Interviewer: What is the target, and where does the binder sit?

Designer: It is a T9SS type A sorting domain-containing protein from Hymenobacter saemangeumensis, possibly just one domain of it. The binder, a nanobody, sits on a site made mostly of strands, with a few loop residues.

Interviewer: The target sequence is: AQQARALAGRLQLYPNPATGADVTVALAGLQPQPPIAGQLLDGVGRVVQQLTLRVQGGEARSLLPLQGLPAGVYTLRLLPAEGPVTKRLVRQ

The starting nanobody is: QVQLVESGGGSVQAGGSLRLSCAASGSTFSRYIMAWFRQAPGKGREGVAVIYSRPDYADAVKGRFTISQDNAKNTLYLQMNSLKPEDTAMYYCAAARYGVFLGDTIYPEDFQYWGQGTQVTVSS

The two are predicted to dock like this:
């Protein structure tokens, strides 16, 4: 939990608000580990997109496609070994 | 479900150029992150180029290859210039429905849909 809190501060989504077809998901300060599972949740908690973040050099960066998703507020949930981290994504 | 068909492969002398095309059917490219991979005999599939907000390339092809797409025509392209014998491989078009890794390597495991491939042979 303490490690997950510190890691949450190192999770970046950009651009946010998202106005295009995709966003970059970047997470730093990671120990070596298998690929990290991620889910994008809509406002009612449905999983509307998935991703896998591969860790390289203590960092993970992935392109998250948003095509077909309506404008709204989403929650990105990642499950690194250090514990779950979330961040809000606004799509316009 | 998207179906992908590559074309434009062939034989060319070293230093020459080829343009590969990948036509999609069953769905539109705008729903996917598109990439080109290649596989030389006895080797695994290696990423060549991926296109999202901006294109990105394997180091071995930077400055020589250009990935582009035409969403209106539902077609992905790979312009291959200054070809070398080590570029000889089967080239595959691939589409990812989910997120893809952004880094030094384009991982085939991030891609769910694949064409049958088009052969490129570069002779001395």
């Amino acid at each position: 939990a303490q490690q997950a809190r510190a890691l949450a501060g190192r999770l970046q989504l950009y651009p946010n608000p998202a106005t295009g077809a995709d966003v970059t998901v970047a997470l730093a300060g990671l120990q070596p580990q298998p690929p990290i599972a991620g889910q994008l949740l809509d406002g009612v908690g449905r999983v509307v997109q998935q991703l896998t973040l591969r860790v390289q050099g203590g960092e993970a960066r992935s392109l998250l496609p948003l095509q077909g998703l309506p404008a709204g507020v989403y929650t990105l949930r990642l499950l690194p070994a250090e514990g779950p981290v979330t961040k809000r994504l606004v799509r316009q | 479900q998207v179906q992908l068909v590559e074309s434009g492969g062939g034989s060319v002398q070293a230093g020459g150029s080829l343009r590969l095309s990948c036509a999609a059917s069953g769905s539109t490219f705008s729903r996917y992150i598109m990439a080109w991979f290649r596989q030389a005999p006895g080797k695994g599939r290696e990423g060549v180029a991926v296109i999202y907000s901006r294109p990105d390339y394997a180091d071995a092809v930077k400055g020589r290859f250009t990935i582009s797409q035409d969403n209106a025509k539902n077609t992905l392209y790979l312009q291959m210039n200054s070809l070398k014998p080590e570029d000889t491989a089967m080239y595959y078009c691939a589409a990812a429905r989910y997120g893809v890794f952004l880094g030094d390597t384009i991982y085939p495991e991030d891609f769910q849909y694949w064409g049958q491939g088009t052969q490129v042979t570069v002779s001395s």

How should I read the positions and results?

Designer: Numbering runs sequentially along each chain, with no antibody scheme. All the structures and outcomes are computed predictions, with no experimental test behind them. The site includes the target's D22 to T24, Q49 to Q56, and R61 to Q67. Changes always refer to the nanobody.

Interviewer: The first step is I33T, in CDR1. What happens?

Designer: It is expected to reduce affinity. I33 rests against the target's L63 and P65, and with threonine the complex has no reliable arrangement. A smaller, more polar side chain probably covers that hydrophobic patch less well.

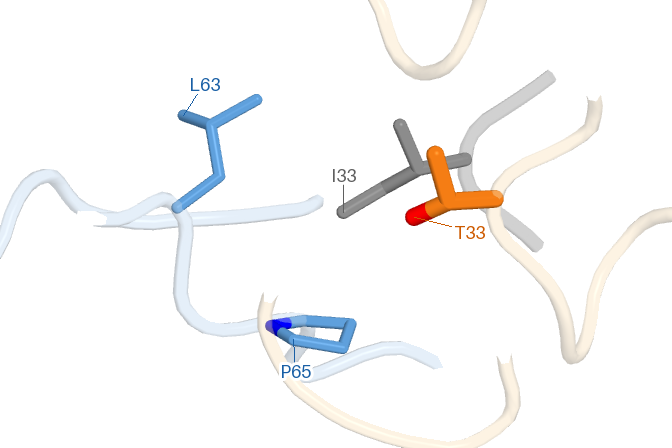
I33T is shown near the target's L63 and P65, with the old side chain gray, the new one orange and target residues blue. Throughout, dashed lines are the polar contacts of just the one model drawn; the discussion ignores those that don't recur across predictions.

Interviewer: What about G103D, in CDR3?

Designer: Computed binding goes down. G103 has no stable contact with the target, yet the aspartate variant cannot be placed with confidence. Lost contacts don't explain this; perhaps the loop needs glycine's flexibility.

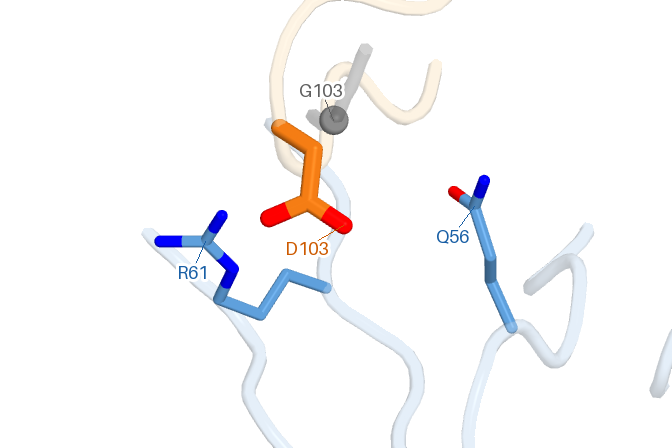
G103D is laid onto the earlier design's pose, with the target's Q56 and R61.

Interviewer: And S53K, in CDR2?

Designer: That is a poorer predicted binder. S53 hydrogen-bonds to the target's D22, while the lysine variant's position is uncertain. Lysine could complement that acid in principle, but it may be too long for a spot where serine already reaches.

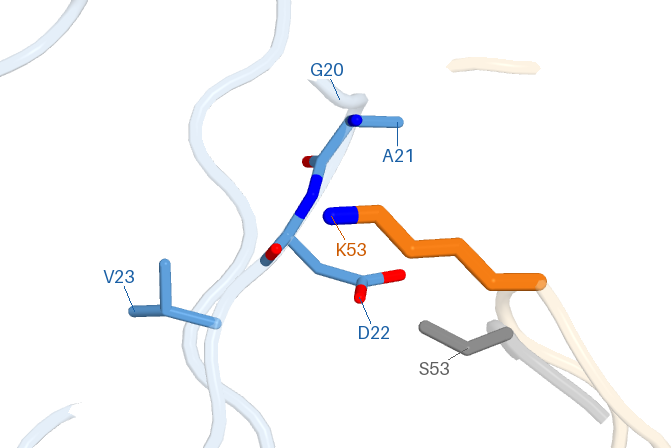
S53K is overlaid on the earlier design's pose, beside the target's G20, A21, D22 and V23.

Interviewer: How does its neighbour fare with Y52D?

Designer: The modelled interface deteriorates. Y52 lies against the target's L63, and no dependable complex emerges with aspartate. The change removes a broad aromatic surface and may bring a negative charge too near the target's D22.

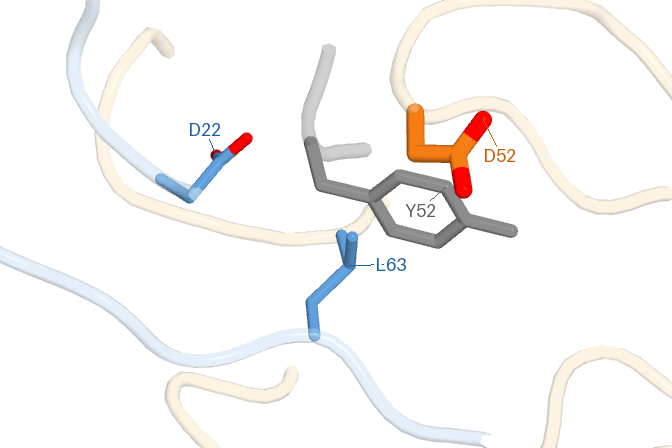
Y52D is drawn with the target's D22 and L63.

Interviewer: In CDR3, what does L102F do?

Designer: It is predicted to diminish binding. L102 nestles against the target's T24, R61, S62 and L63, and forms a backbone hydrogen bond with R61. Phenylalanine leaves the placement unresolved. It is hydrophobic too, so I suspect the size and shape of its ring.

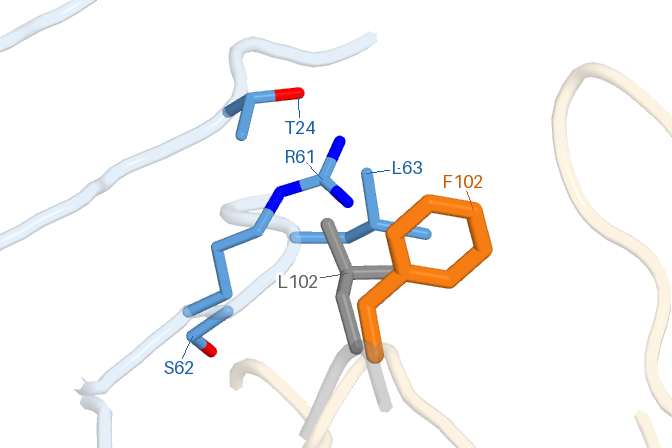
L102F appears with the target's T24, R61, S62 and L63.

Interviewer: And the same side chain two places earlier, V100F?

Designer: Predicted binding goes down. The backbone of V100 hydrogen-bonds to that of the target's L63, and the variant finds no convincing fit. Valine suits an extended, strand-like backbone, and a bulky ring might push the two chains apart.

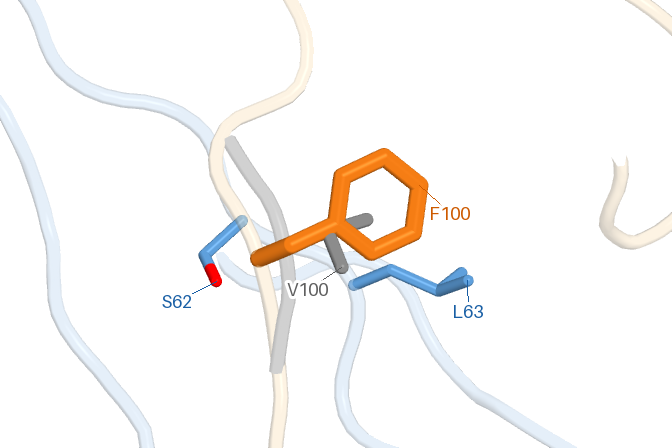
V100F is shown beside the target's S62 and L63.

Interviewer: Back in CDR1, what comes of I33Y?

Designer: The result is a poorer predicted binder. Isoleucine's packing on the target's L63 and P65 gives way to an uncertain complex. Since both threonine and tyrosine fall short, this position seems to prefer a medium-sized, nonpolar side chain.

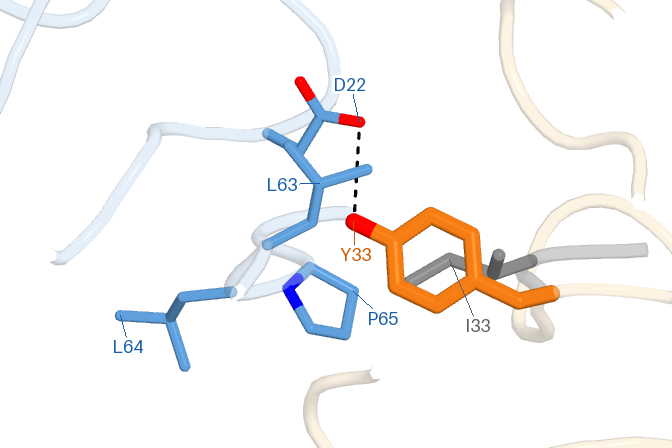
I33Y is drawn with the target's D22, L63, L64 and P65.

Interviewer: What does G99W do in CDR3?

Designer: It is expected to reduce affinity. G99 makes a backbone-to-backbone hydrogen bond with the target's Q50, and with tryptophan the model cannot settle on a placement. Such a close approach may leave little room for a side chain.

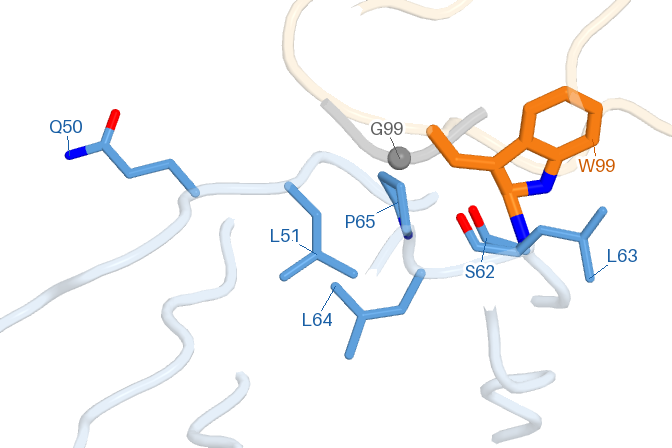
G99W appears with the target's Q50, L51 and S62 to P65.

Interviewer: Next is F101I, also in CDR3.

Designer: The modelled interface deteriorates. F101 leans on the target's R54 and Q56, whereas the isoleucine variant has no trustworthy orientation. Isoleucine lacks the flat ring, branches close to the backbone and offers these polar residues no side-chain hydrogen bond. Any of those could matter.

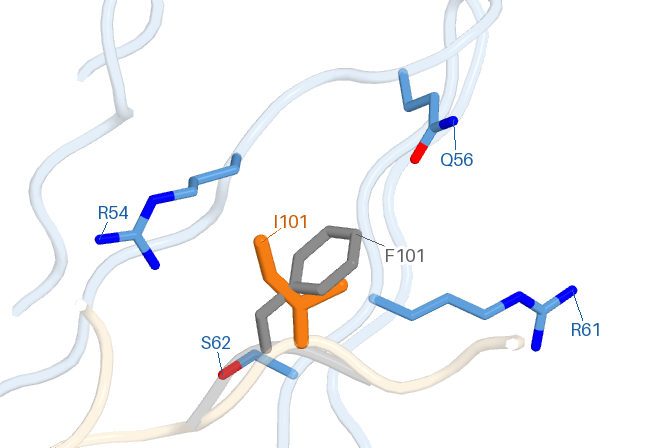
F101I is shown with the target's R54, Q56, R61 and S62.

Interviewer: How about G99A?

Designer: Computed binding falls. In place of glycine's backbone bond to the target's Q50, there is again no reliable complex. Even a methyl group is disfavored, which suggests either very tight space or a backbone shape that glycine adopts most easily.

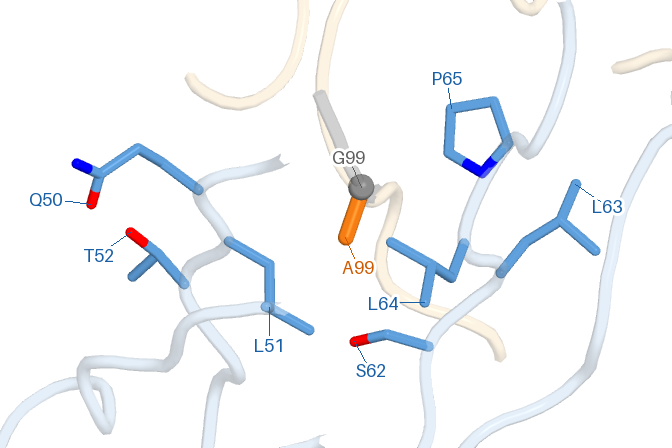
G99A is drawn with the target's Q50 to T52 and S62 to P65.

Interviewer: What is the effect of S30G, in CDR1?

Designer: Predicted binding is essentially unchanged. Serine and glycine both only graze the target's Q67, so the side chain seems to contribute little. The starting sequence remains the best design so far.

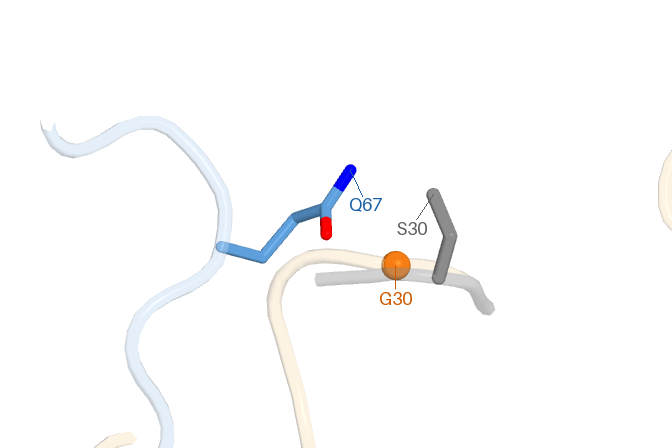
S30G is shown near the target's Q67.

Interviewer: And L102T, in CDR3?

Designer: It is predicted to diminish binding. Leucine's fit against the target's T24 and R61 to L63 is replaced by an uncertain placement. Threonine may offer too little nonpolar surface, just as phenylalanine may offer the wrong shape.

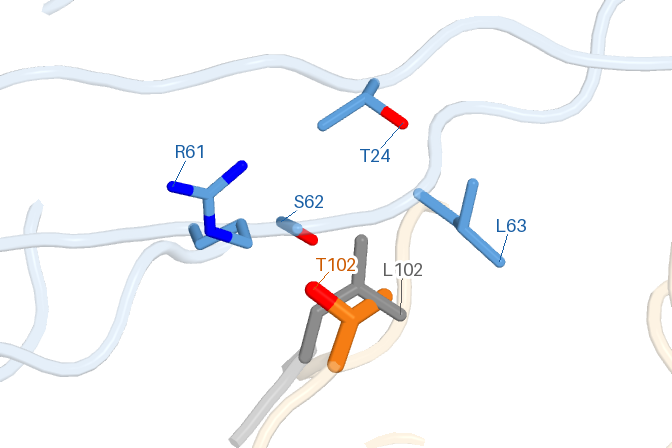
L102T appears beside the target's T24, R61, S62 and L63.

Interviewer: What happens with F101S?

Designer: Computed binding goes up by a large margin, making this the best design so far. Phenylalanine lies against the target's R54 and Q56. Serine keeps the R54 contact, gives up Q56 and adds a hydrogen bond to the backbone of the target's T52. Given the isoleucine result, merely removing the ring is not enough. The likely advantage is a small side chain whose hydroxyl can reach the target's backbone.

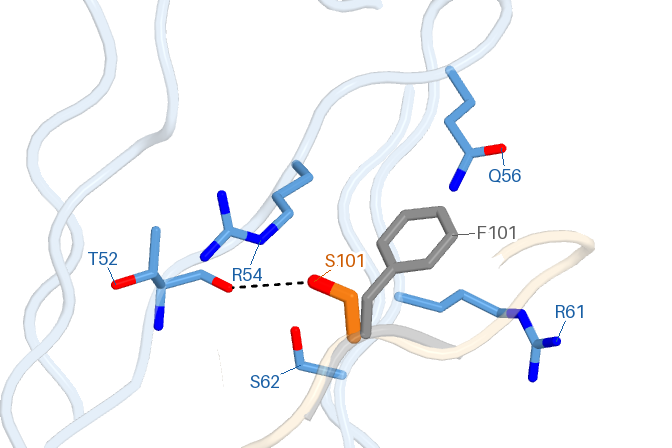
F101S is drawn with the target's T52, R54, Q56, R61 and S62.

Interviewer: With S101 in place, what does L102I do?

Designer: The modelled interface is about as good as before. Both residues form the backbone bond with the target's R61 and rest against R61, S62 and L63. An aliphatic side chain of this size seems to suffice, although phenylalanine and threonine appear only alongside F101, so the comparison is imperfect. L102 stays.

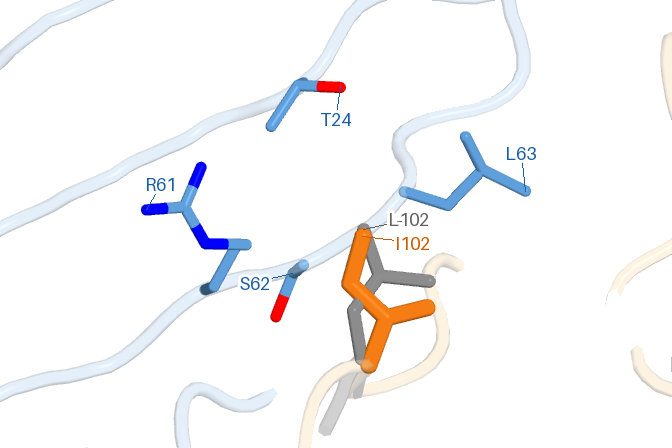
L102I is shown with the target's T24, R61, S62 and L63.

Interviewer: How does F29I, in CDR1, compare with the best design so far?

Designer: It is a better predicted binder, and I29 is carried forward with S101. Neither phenylalanine nor isoleucine touches the target consistently, so the contacts leave the gain unexplained. An effect on how CDR1 sits is possible, but that is conjecture.

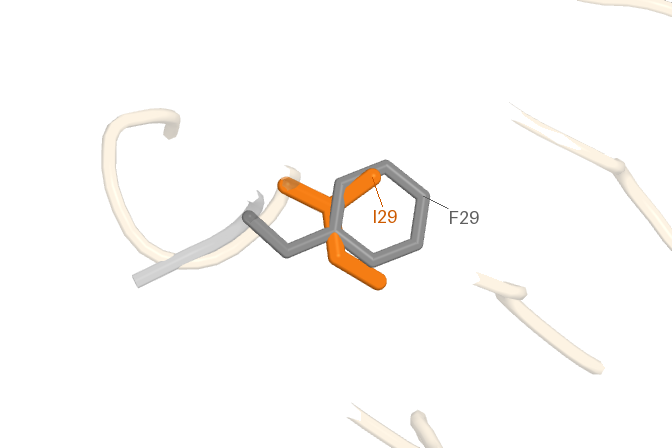
F29I is shown alone, as no target residue is close enough to be drawn.

Interviewer: And Y107A, in CDR3?

Designer: It is expected to enhance affinity, so it is kept. In the best design so far, Y107 touches the target's R54 and hydrogen-bonds to Q56. Alanine retains only the R54 contact, but new bonds appear elsewhere. The nanobody's S53 adds a backbone hydrogen bond to the target's D22, its D56 forms a salt bridge with the target's R61, and its S101 bonds to the backbone of the target's R54. Removing the ring may let the nanobody seat itself better, outweighing the lost bond.

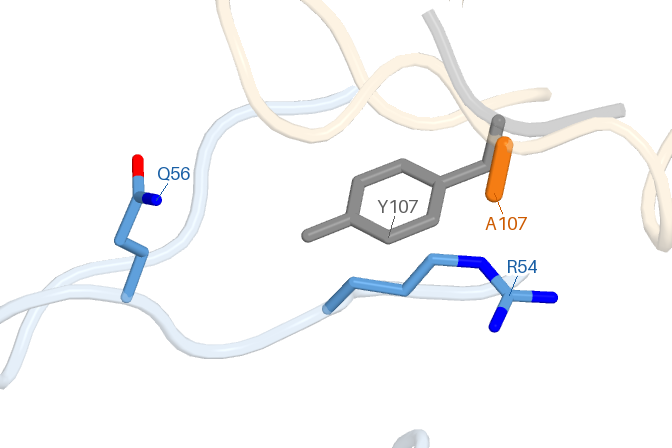
Y107A is drawn with the target's R54 and Q56.

Interviewer: Which design is the best overall?

Designer: The one combining F29I, F101S and Y107A. It is a far better predicted binder than the start, and its interface is modelled with confidence.

Its sequence is: QVQLVESGGGSVQAGGSLRLSCAASGSTISRYIMAWFRQAPGKGREGVAVIYSRPDYADAVKGRFTISQDNAKNTLYLQMNSLKPEDTAMYYCAAARYGVSLGDTIAPEDFQYWGQGTQVTVSS

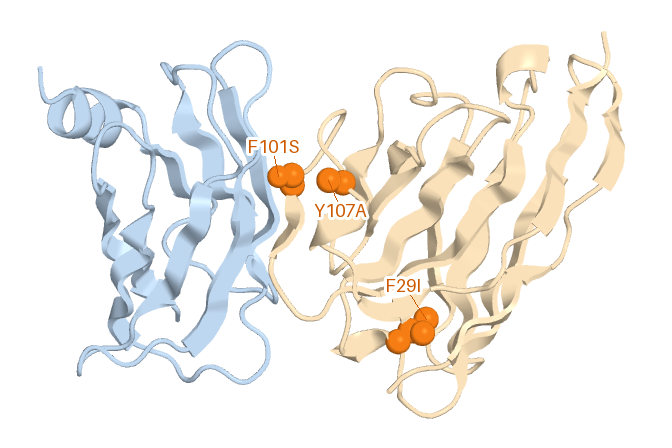
The whole final complex is shown with the target pale blue, the binder pale orange and the side chains that differ from the start as orange spheres.

Interviewer: So what does this target want from a binder?

Designer: The predictions favor a CDR3 that lies close along the target's strands. The nanobody's G99 pairs its backbone with the target's Q50 and T52, V100 with L63, and L102 with R61. That stretch does best with glycine at 99, valine over phenylalanine at 100, and leucine or isoleucine at 102. At 101 it favors a small hydrogen-bonding residue: the final serine reaches the backbones of the target's T52 and R54, as well as S62.

Beside it, the nanobody's I33 and Y52 cover the target's hydrophobic L63 and P65, calling for a medium aliphatic side chain and an aromatic one. Polar partners complete the interface. The target's D22 takes hydrogen bonds from the nanobody's S53 and a salt bridge from the nanobody's R54, while the target's R61 and R54 pair with the nanobody's D56 and D110, respectively. Alanine is preferred to tyrosine at 107, and isoleucine to phenylalanine at 29, though the latter has no clear contact explanation.

The predictions argue against added bulk at 33, 99, 100 and 102, threonine at 33 or 102, isoleucine at 101, aspartate at 52 or 103, and lysine at 53.